# Designing a minibinder for a bacterial DUF465 domain-containing protein

Target sequence: MISKFFSEVKIMSEVGRDKALHKNIDTRIVELSREYHHGNDLIRDLKKVKLQLKDRIARAEKESKQLELFQEFKRKQDHIVRVDNTRLAKMERRDRKRRKALERKNAIS

Starting binder sequence: SRERRERLRRFLRELETELRDAAREVRVILNAGMSSEDDRRYWSELLPLIEAALANIRRIERELA

Predicted structure:
């Protein structure tokens, strides 16, 4: 199984290529329409490729945004855990000091 | 005109090169491990569309020859 990090890097590289190809195809469709007066089959096929690229770009951008939100959520959860651990550590120190004080009191008596 | 035909021919050769390169890249991606069925489906659907455009380009180039 490919790691999530490796998949993210690959998706980002592919999105750049897809965006470049989408822009280039769009330019070529415009040029062809002007010069060739609608070569029907070719223009139709290019528009299908353009649409499929647009859909893939949108999906990749949605996935990248979802990853950003997940990483932000994880950072917030890690912070909450650290705060809890600090609070628990303080409670343990207070309990130990209280126990020590009780032991000293009992030893005198 | 002959001049317009030659410009169109040059345009089609450039476009053919660009689409052939795109198809090659898609084939590389399909041969590599894919992360999901959805990704594999999208790549598998894109390749035939590129090939159909290439077939039409080659047909028009033959008609212009």
């Amino acid at each position: 199984m490919i790691s999530k990090f490796f998949s993210e890097v690959k998706i980002m590289s592919e999105v750049g290529r897809d965006k470049a190809l989408h822009k280039n195809i769009d330019t070529r469709i415009v040029e062809l329409s002007r010069e060739y007066h609608h070569g029907n089959d070719l223009i139709r096929d290019l528009k299908k490729v353009k649409l499929q690229l647009k859909d893939r770009i949108a999906r990749a951008e949605k996935e990248s945004k979802q990853l950003e939100l997940f990483q932000e959520f994880k950072r917030k959860q890690d912070h909450i855990v650290r705060v809890d651990n600090t609070r628990l550590a303080k409670m343990e120190r207070r309990d130990r000091k209280r126990r020590k004080a009780l032991e000293r009191k009992n030893a005198i008596s | 005109s002959r001049e317009r035909r030659e410009r169109l021919r040059r345009f089609l050769r450039e476009l053919e090169t660009e689409l052939r390169d795109a198809a090659r890249e898609v084939r590389v991606i399909l041969n590599a491990g894919m992360s999901s069925e959805d990704d594999r489906r999208y790549w598998s659907e894109l390749l035939p569309l590129i090939e159909a455009a290439l077939a039409n380009i080659r047909r028009i180039e033959r008609e212009l020859a």

All structures and effects here are computed, not measured, and come from comparing predicted interfaces.

## Isoleucine in place of Leu19

What does this swap do in the binder's first helix? It is predicted to be deleterious. Leucine only grazes target Ile25 and Leu46, whereas isoleucine rests against Ile25, and binder Asn56 loses touch with target Asp41. These small shifts do not clearly explain the result. The starting design remains the baseline.

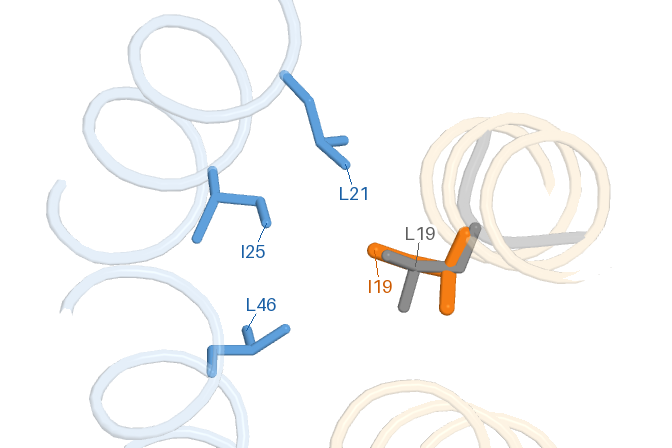
Isoleucine (orange) in place of Leu19 (gray), with target Leu21, Ile25 and Leu46 (blue). Throughout, dashed lines are the polar contacts of just the one model drawn; the description keeps to bonds found in a majority of the models.

## Lysine in place of Glu18, arginine in place of Leu49

How does a new positive charge on each helix fare? The pair is predicted to be deleterious and is dropped. Lys18 touches target Asn24 but lacks glutamate's hydrogen bond to it and salt bridge to Arg28. Arg49 keeps leucine's contacts with target Lys48 and Gln52, adding a hydrogen bond to the latter. Both charges sit near positive target residues, so either could be unfavorable.

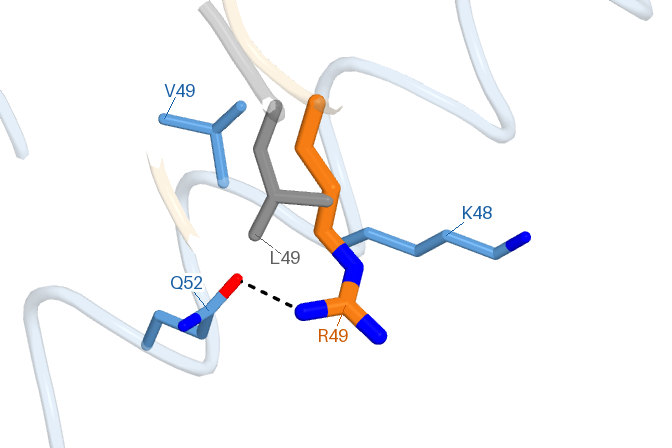
Arginine in place of Leu49, with target Lys48, Val49 and Gln52.

## Arginine in place of Leu8

What happens with a charge here, early in the first helix? The mutation is predicted to be deleterious, so the baseline stands. Leucine lies against Tyr36 in a target loop, and the mutant cannot be placed reliably on the target. The aromatic ring probably prefers a nonpolar neighbor.

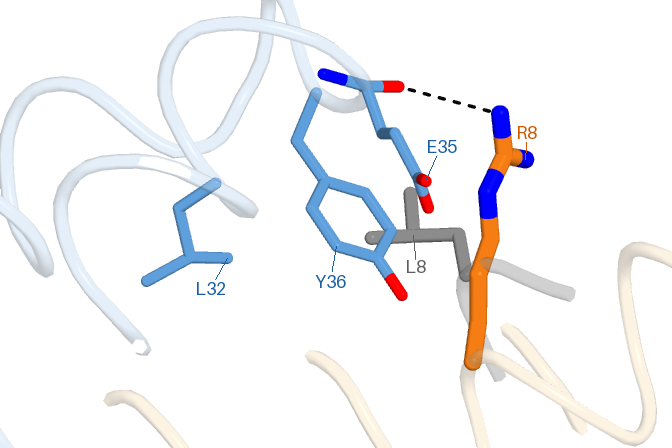
Arginine in place of Leu8, with target Leu32, Glu35 and Tyr36.

## Lysine in place of Leu46

How does the second helix respond to this exchange? The effect is predicted to be strongly deleterious, and leucine stays. It nestles against target Gln52 and Leu53, while the lysine mutant's binding arrangement is uncertain. Burying a charge beside Leu53 would plausibly be costly.

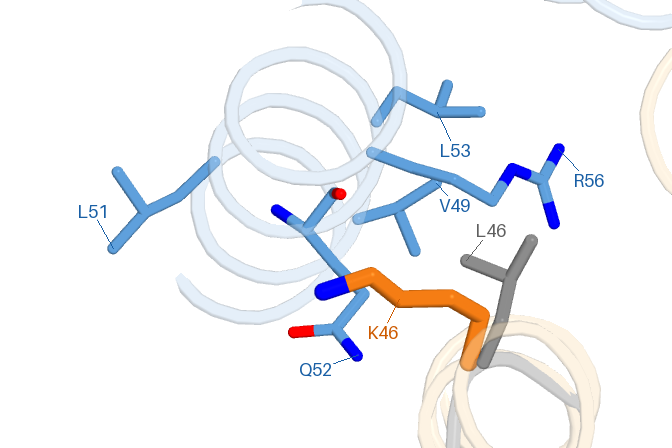
Lysine in place of Leu46, overlaid on the earlier design's pose, with target Val49, Gln52, Leu53 and Arg56.

## Methionine in place of Tyr42

What comes of trading this second-helix ring for a flexible chain? The mutation is predicted to be beneficial, and the mutant becomes the baseline. Tyrosine contacts target Gln52 and Arg59. Methionine keeps Arg59, reaches Asp55 and Arg56, and makes a backbone hydrogen bond with Gln52. Its flexibility may let it settle along the carbon portions of these charged side chains.

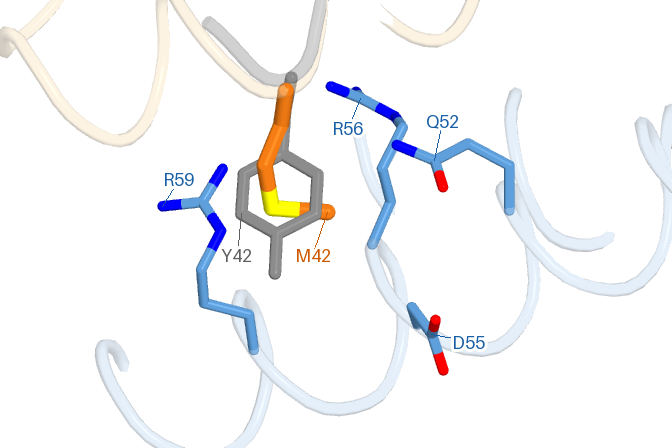
Methionine in place of Tyr42, with target Gln52, Asp55, Arg56 and Arg59.

## Serine in place of Ile60

Does size matter near the end of the second helix? This mutation is predicted to be neutral and is not kept. Isoleucine touches target Tyr36 and Leu42. Serine gives up Leu42 but stays against Tyr36 and hydrogen-bonds to it, perhaps an even trade.

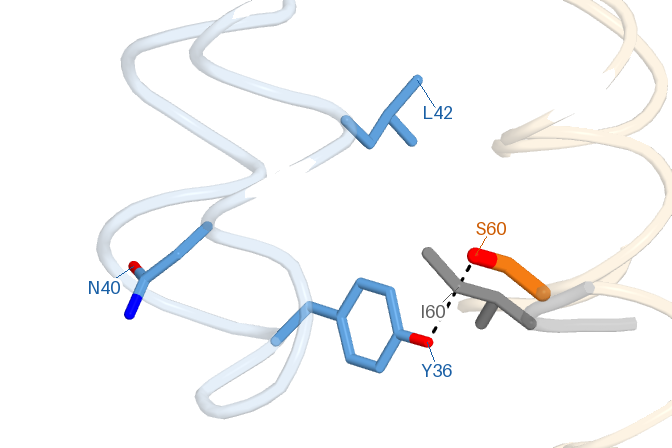
Serine in place of Ile60, with target Tyr36, Asn40 and Leu42.

## Isoleucine in place of Phe11, arginine in place of Asn56

What do these mutations, one per helix, do together? They are predicted to be beneficial, and both enter the baseline. Ile11 retains phenylalanine's contacts with target Glu31 and Leu32, exchanging Arg28 for Glu35. At binder position 56, asparagine touches target Asp41 and Leu42 and hydrogen-bonds to Asp45, while arginine forms salt bridges with both aspartates. That charge match is an appealing explanation, but neither mutation is tested alone.

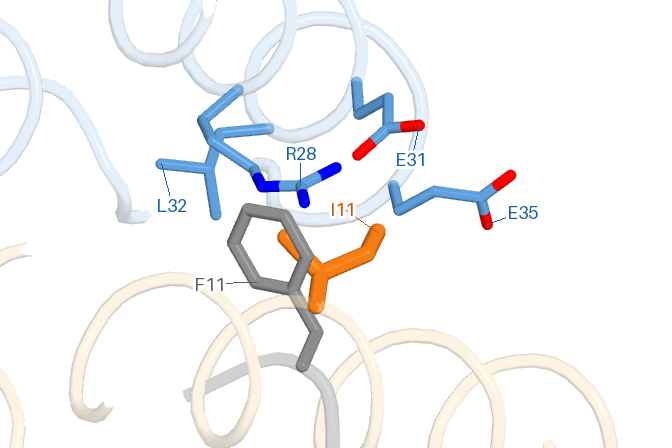
Isoleucine in place of Phe11, with target Arg28, Glu31, Leu32 and Glu35.

## Glutamine in place of Glu51

What follows from removing this second-helix charge? The change is predicted to be neutral, leaving the baseline as it is. Neither side chain makes lasting contact with the target, which probably explains the indifference.

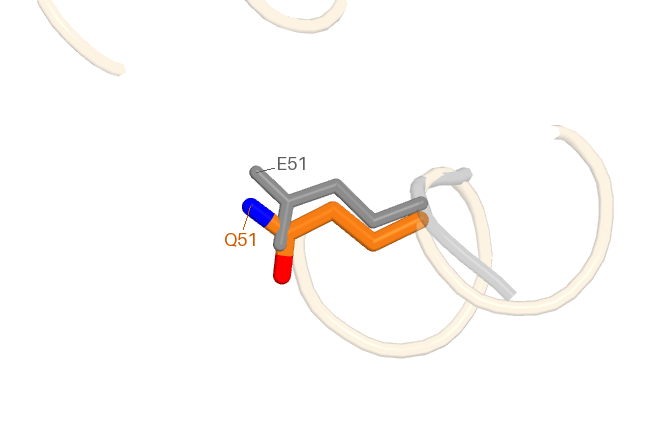
Glutamine in place of Glu51, with no target residue near enough to show.

## Alanine in place of Glu18, arginine in place of Glu25, serine in place of Leu49

How does this combination, spanning both helices, compare? It is predicted to be beneficial and becomes the new baseline. Ala18 gives up the salt bridge to target Arg28. Arg25 exchanges glutamate's salt bridge to target Arg17 for one to Asp18, though it remains beside the like-charged Arg17. Ser49 replaces leucine's contacts with target Lys48, Val49 and Gln52 with a hydrogen bond to Gln52.

Elsewhere, binder Ile11 reaches target Arg28, Ser36 hydrogen-bonds to target Arg59, and Asp39 pairs with target Arg56. With changes so widespread, no single mutation can take the credit.

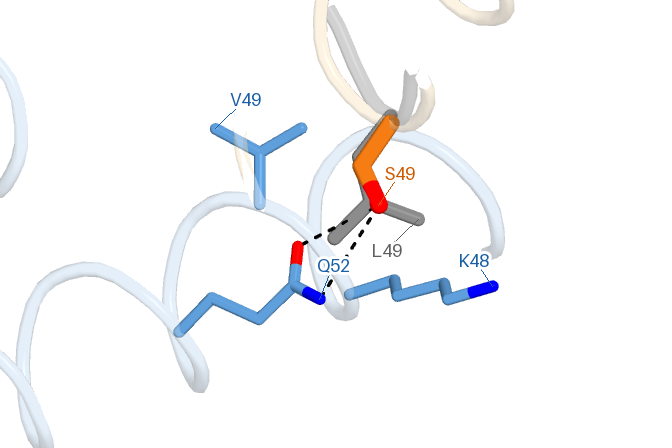
Serine in place of Leu49, with target Lys48, Val49 and Gln52.

## Leucine in place of Val26, serine in place of Ile60

What if one helix gains bulk while the other loses some? The result is predicted to be neutral, and neither mutation is retained. Val26 has no stable partner, and leucine only brushes target Arg56. Ser60 again trades target Leu42 for a hydrogen bond to Tyr36. Binder Asp39 loses its salt bridges to target Arg56 and Arg59, perhaps offset by binder Leu46 meeting target Leu53.

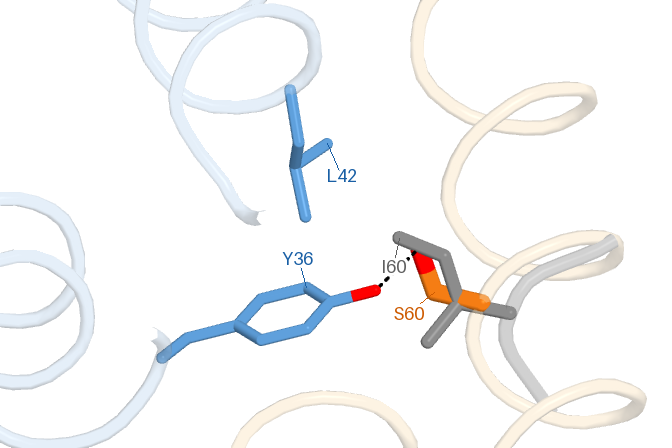
Serine in place of Ile60, with target Tyr36 and Leu42.

## Glutamate in place of Ala18, valine in place of Ile57

What does restoring glutamate do alongside a shorter second-helix residue? This mutant is predicted to be neutral, so the baseline holds. Where alanine skims target Leu21 and Asn24, glutamate contacts Asn24 and bridges to Arg28, but binder Ile11 loses Arg28. These effects may cancel. Valine preserves isoleucine's contact with target Leu42.

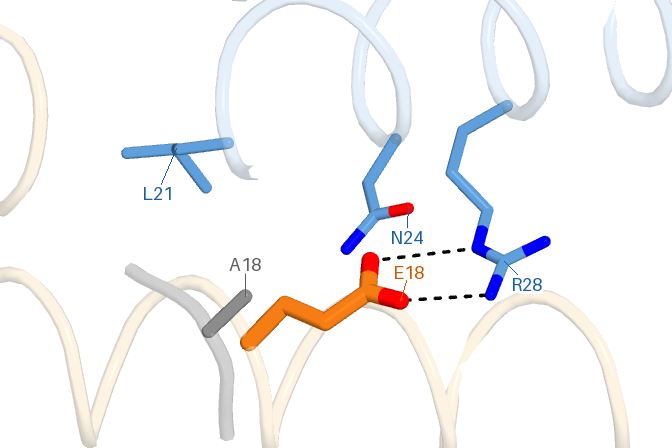
Glutamate in place of Ala18, with target Leu21, Asn24 and Arg28.

## Threonine in place of Trp43

How much does this large second-helix ring matter? Replacing it is predicted to be neutral, and tryptophan stays. It leans on target Arg56, whereas threonine hydrogen-bonds to that residue. The arginine apparently accepts either kind of partner.

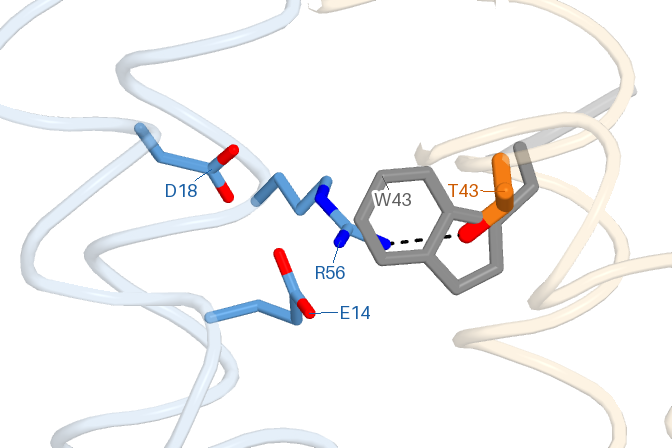
Threonine in place of Trp43, with target Glu14, Asp18 and Arg56.

## Glutamate in place of Ala18, lysine in place of Ala52, valine in place of Ile57

What happens when a second-helix lysine joins the earlier pair? The combination is predicted to be neutral and is set aside. Glu18 again bridges to target Arg28 as Ile11 loses it, and Val57 still meets target Leu42. Lys52 lies against target Asp45, which alanine scarcely reaches, but forms no salt bridge, perhaps why it brings no evident gain.

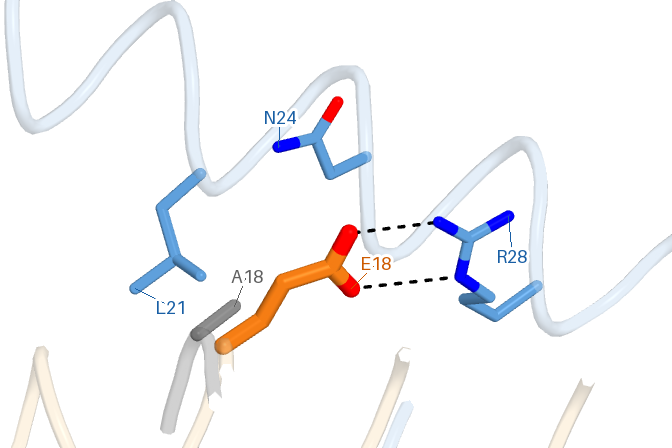
Glutamate in place of Ala18, with target Leu21, Asn24 and Arg28.

## Glutamate in place of Ala18, threonine in place of Trp43, serine in place of Ile60

How do these polar replacements behave together? They are predicted to be neutral, and the baseline is unchanged. Glu18 regains its salt bridge to target Arg28, while Thr43 and Ser60 hydrogen-bond to target Arg56 and Tyr36, respectively. These links seem only to balance lost packing, including that of Ile60 against target Leu42 and Ile11 against target Arg28.

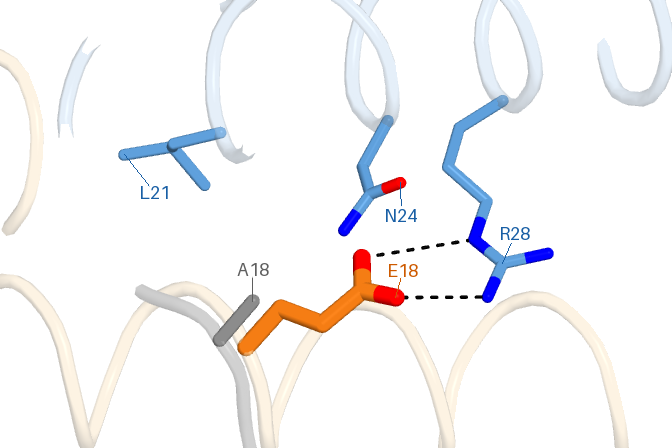
Glutamate in place of Ala18, with target Leu21, Asn24 and Arg28.

## Valine in place of Leu8

What does a smaller nonpolar residue do at this first-helix site? It is predicted to be neutral and is not adopted. Valine keeps leucine's contact with target Tyr36 and adds Glu35. Taken with the arginine mutant, this suggests that nonpolar character matters more than exact size.

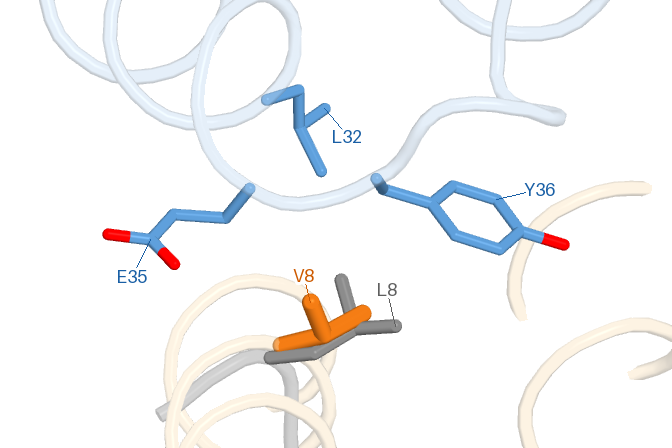
Valine in place of Leu8, with target Leu32, Glu35 and Tyr36.

## Lysine in place of Arg4, glutamine in place of Asp39, glutamate in place of Ala53

What results from reworking charged groups on both helices? The mutant is predicted to be strongly deleterious and is discarded. Lys4 loses arginine's salt bridge to target Glu35. Gln39 touches target Ile11 and Ala60, escaping aspartate's like-charged neighbor Glu63 but forfeiting its salt bridges to Arg56 and Arg59. Glu53 presses against target Asp45 and Leu46, which alanine only grazes, bringing negative charges together. Any of these could contribute.

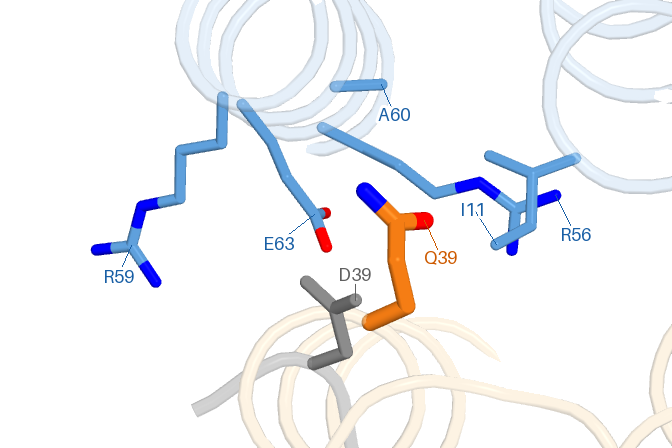
Glutamine in place of Asp39, with target Ile11, Arg56, Arg59, Ala60 and Glu63.

## The resulting design

The best design carries Ile11, Ala18, Arg25, Met42, Ser49 and Arg56. It is predicted to be far better than the start, with a confidently modelled interface.

Final binder sequence: SRERRERLRRILRELETALRDAARRVRVILNAGMSSEDDRRMWSELLPSIEAALARIRRIERELA

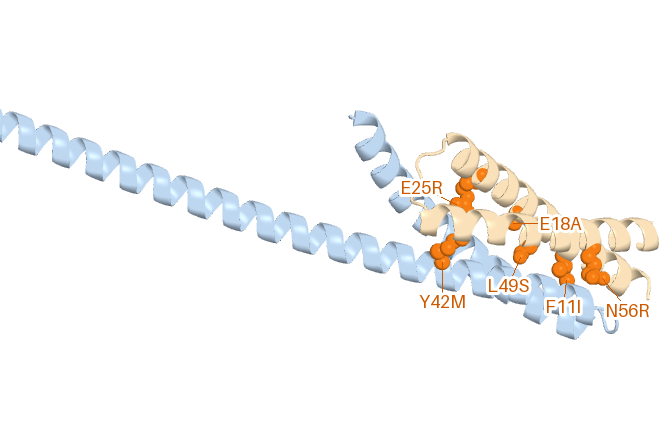
The final complex, with the target pale blue, the binder pale orange and the mutated side chains as orange spheres.

## What this target wants from a binder

The predictions favor nonpolar side chains at binder position 8, beside target Tyr36, and position 46, near target Leu53. Methionine at 42, along target Asp55, Arg56 and Arg59, is the only improvement isolated to a single mutation. Binder Ile11, Leu15, Ile50 and Ile57 supply further packing against target Leu32, Leu46, Val49 and Leu42, respectively.

The favored design also matches charges: binder Arg4 and Arg7 with target Glu35, Glu14 with target Arg28, Arg25 with target Asp18, Asp38 and Asp39 with target Arg59, and Arg56 with target Asp41 and Asp45. Binder Ser49 hydrogen-bonds to target Gln52. These roles rest on modelled contacts or combined mutations, so their individual value is uncertain.

Binder positions 43 and 60 tolerate small hydrogen-bonding residues, and 51 can lose its charge. The predictions argue against positive charges at 8 and 46 and isoleucine at 19. More tentatively, they discourage pairing Lys18 with Arg49, or placing an acid beside target Asp45 while giving up the salt bridges from binder positions 4 and 39.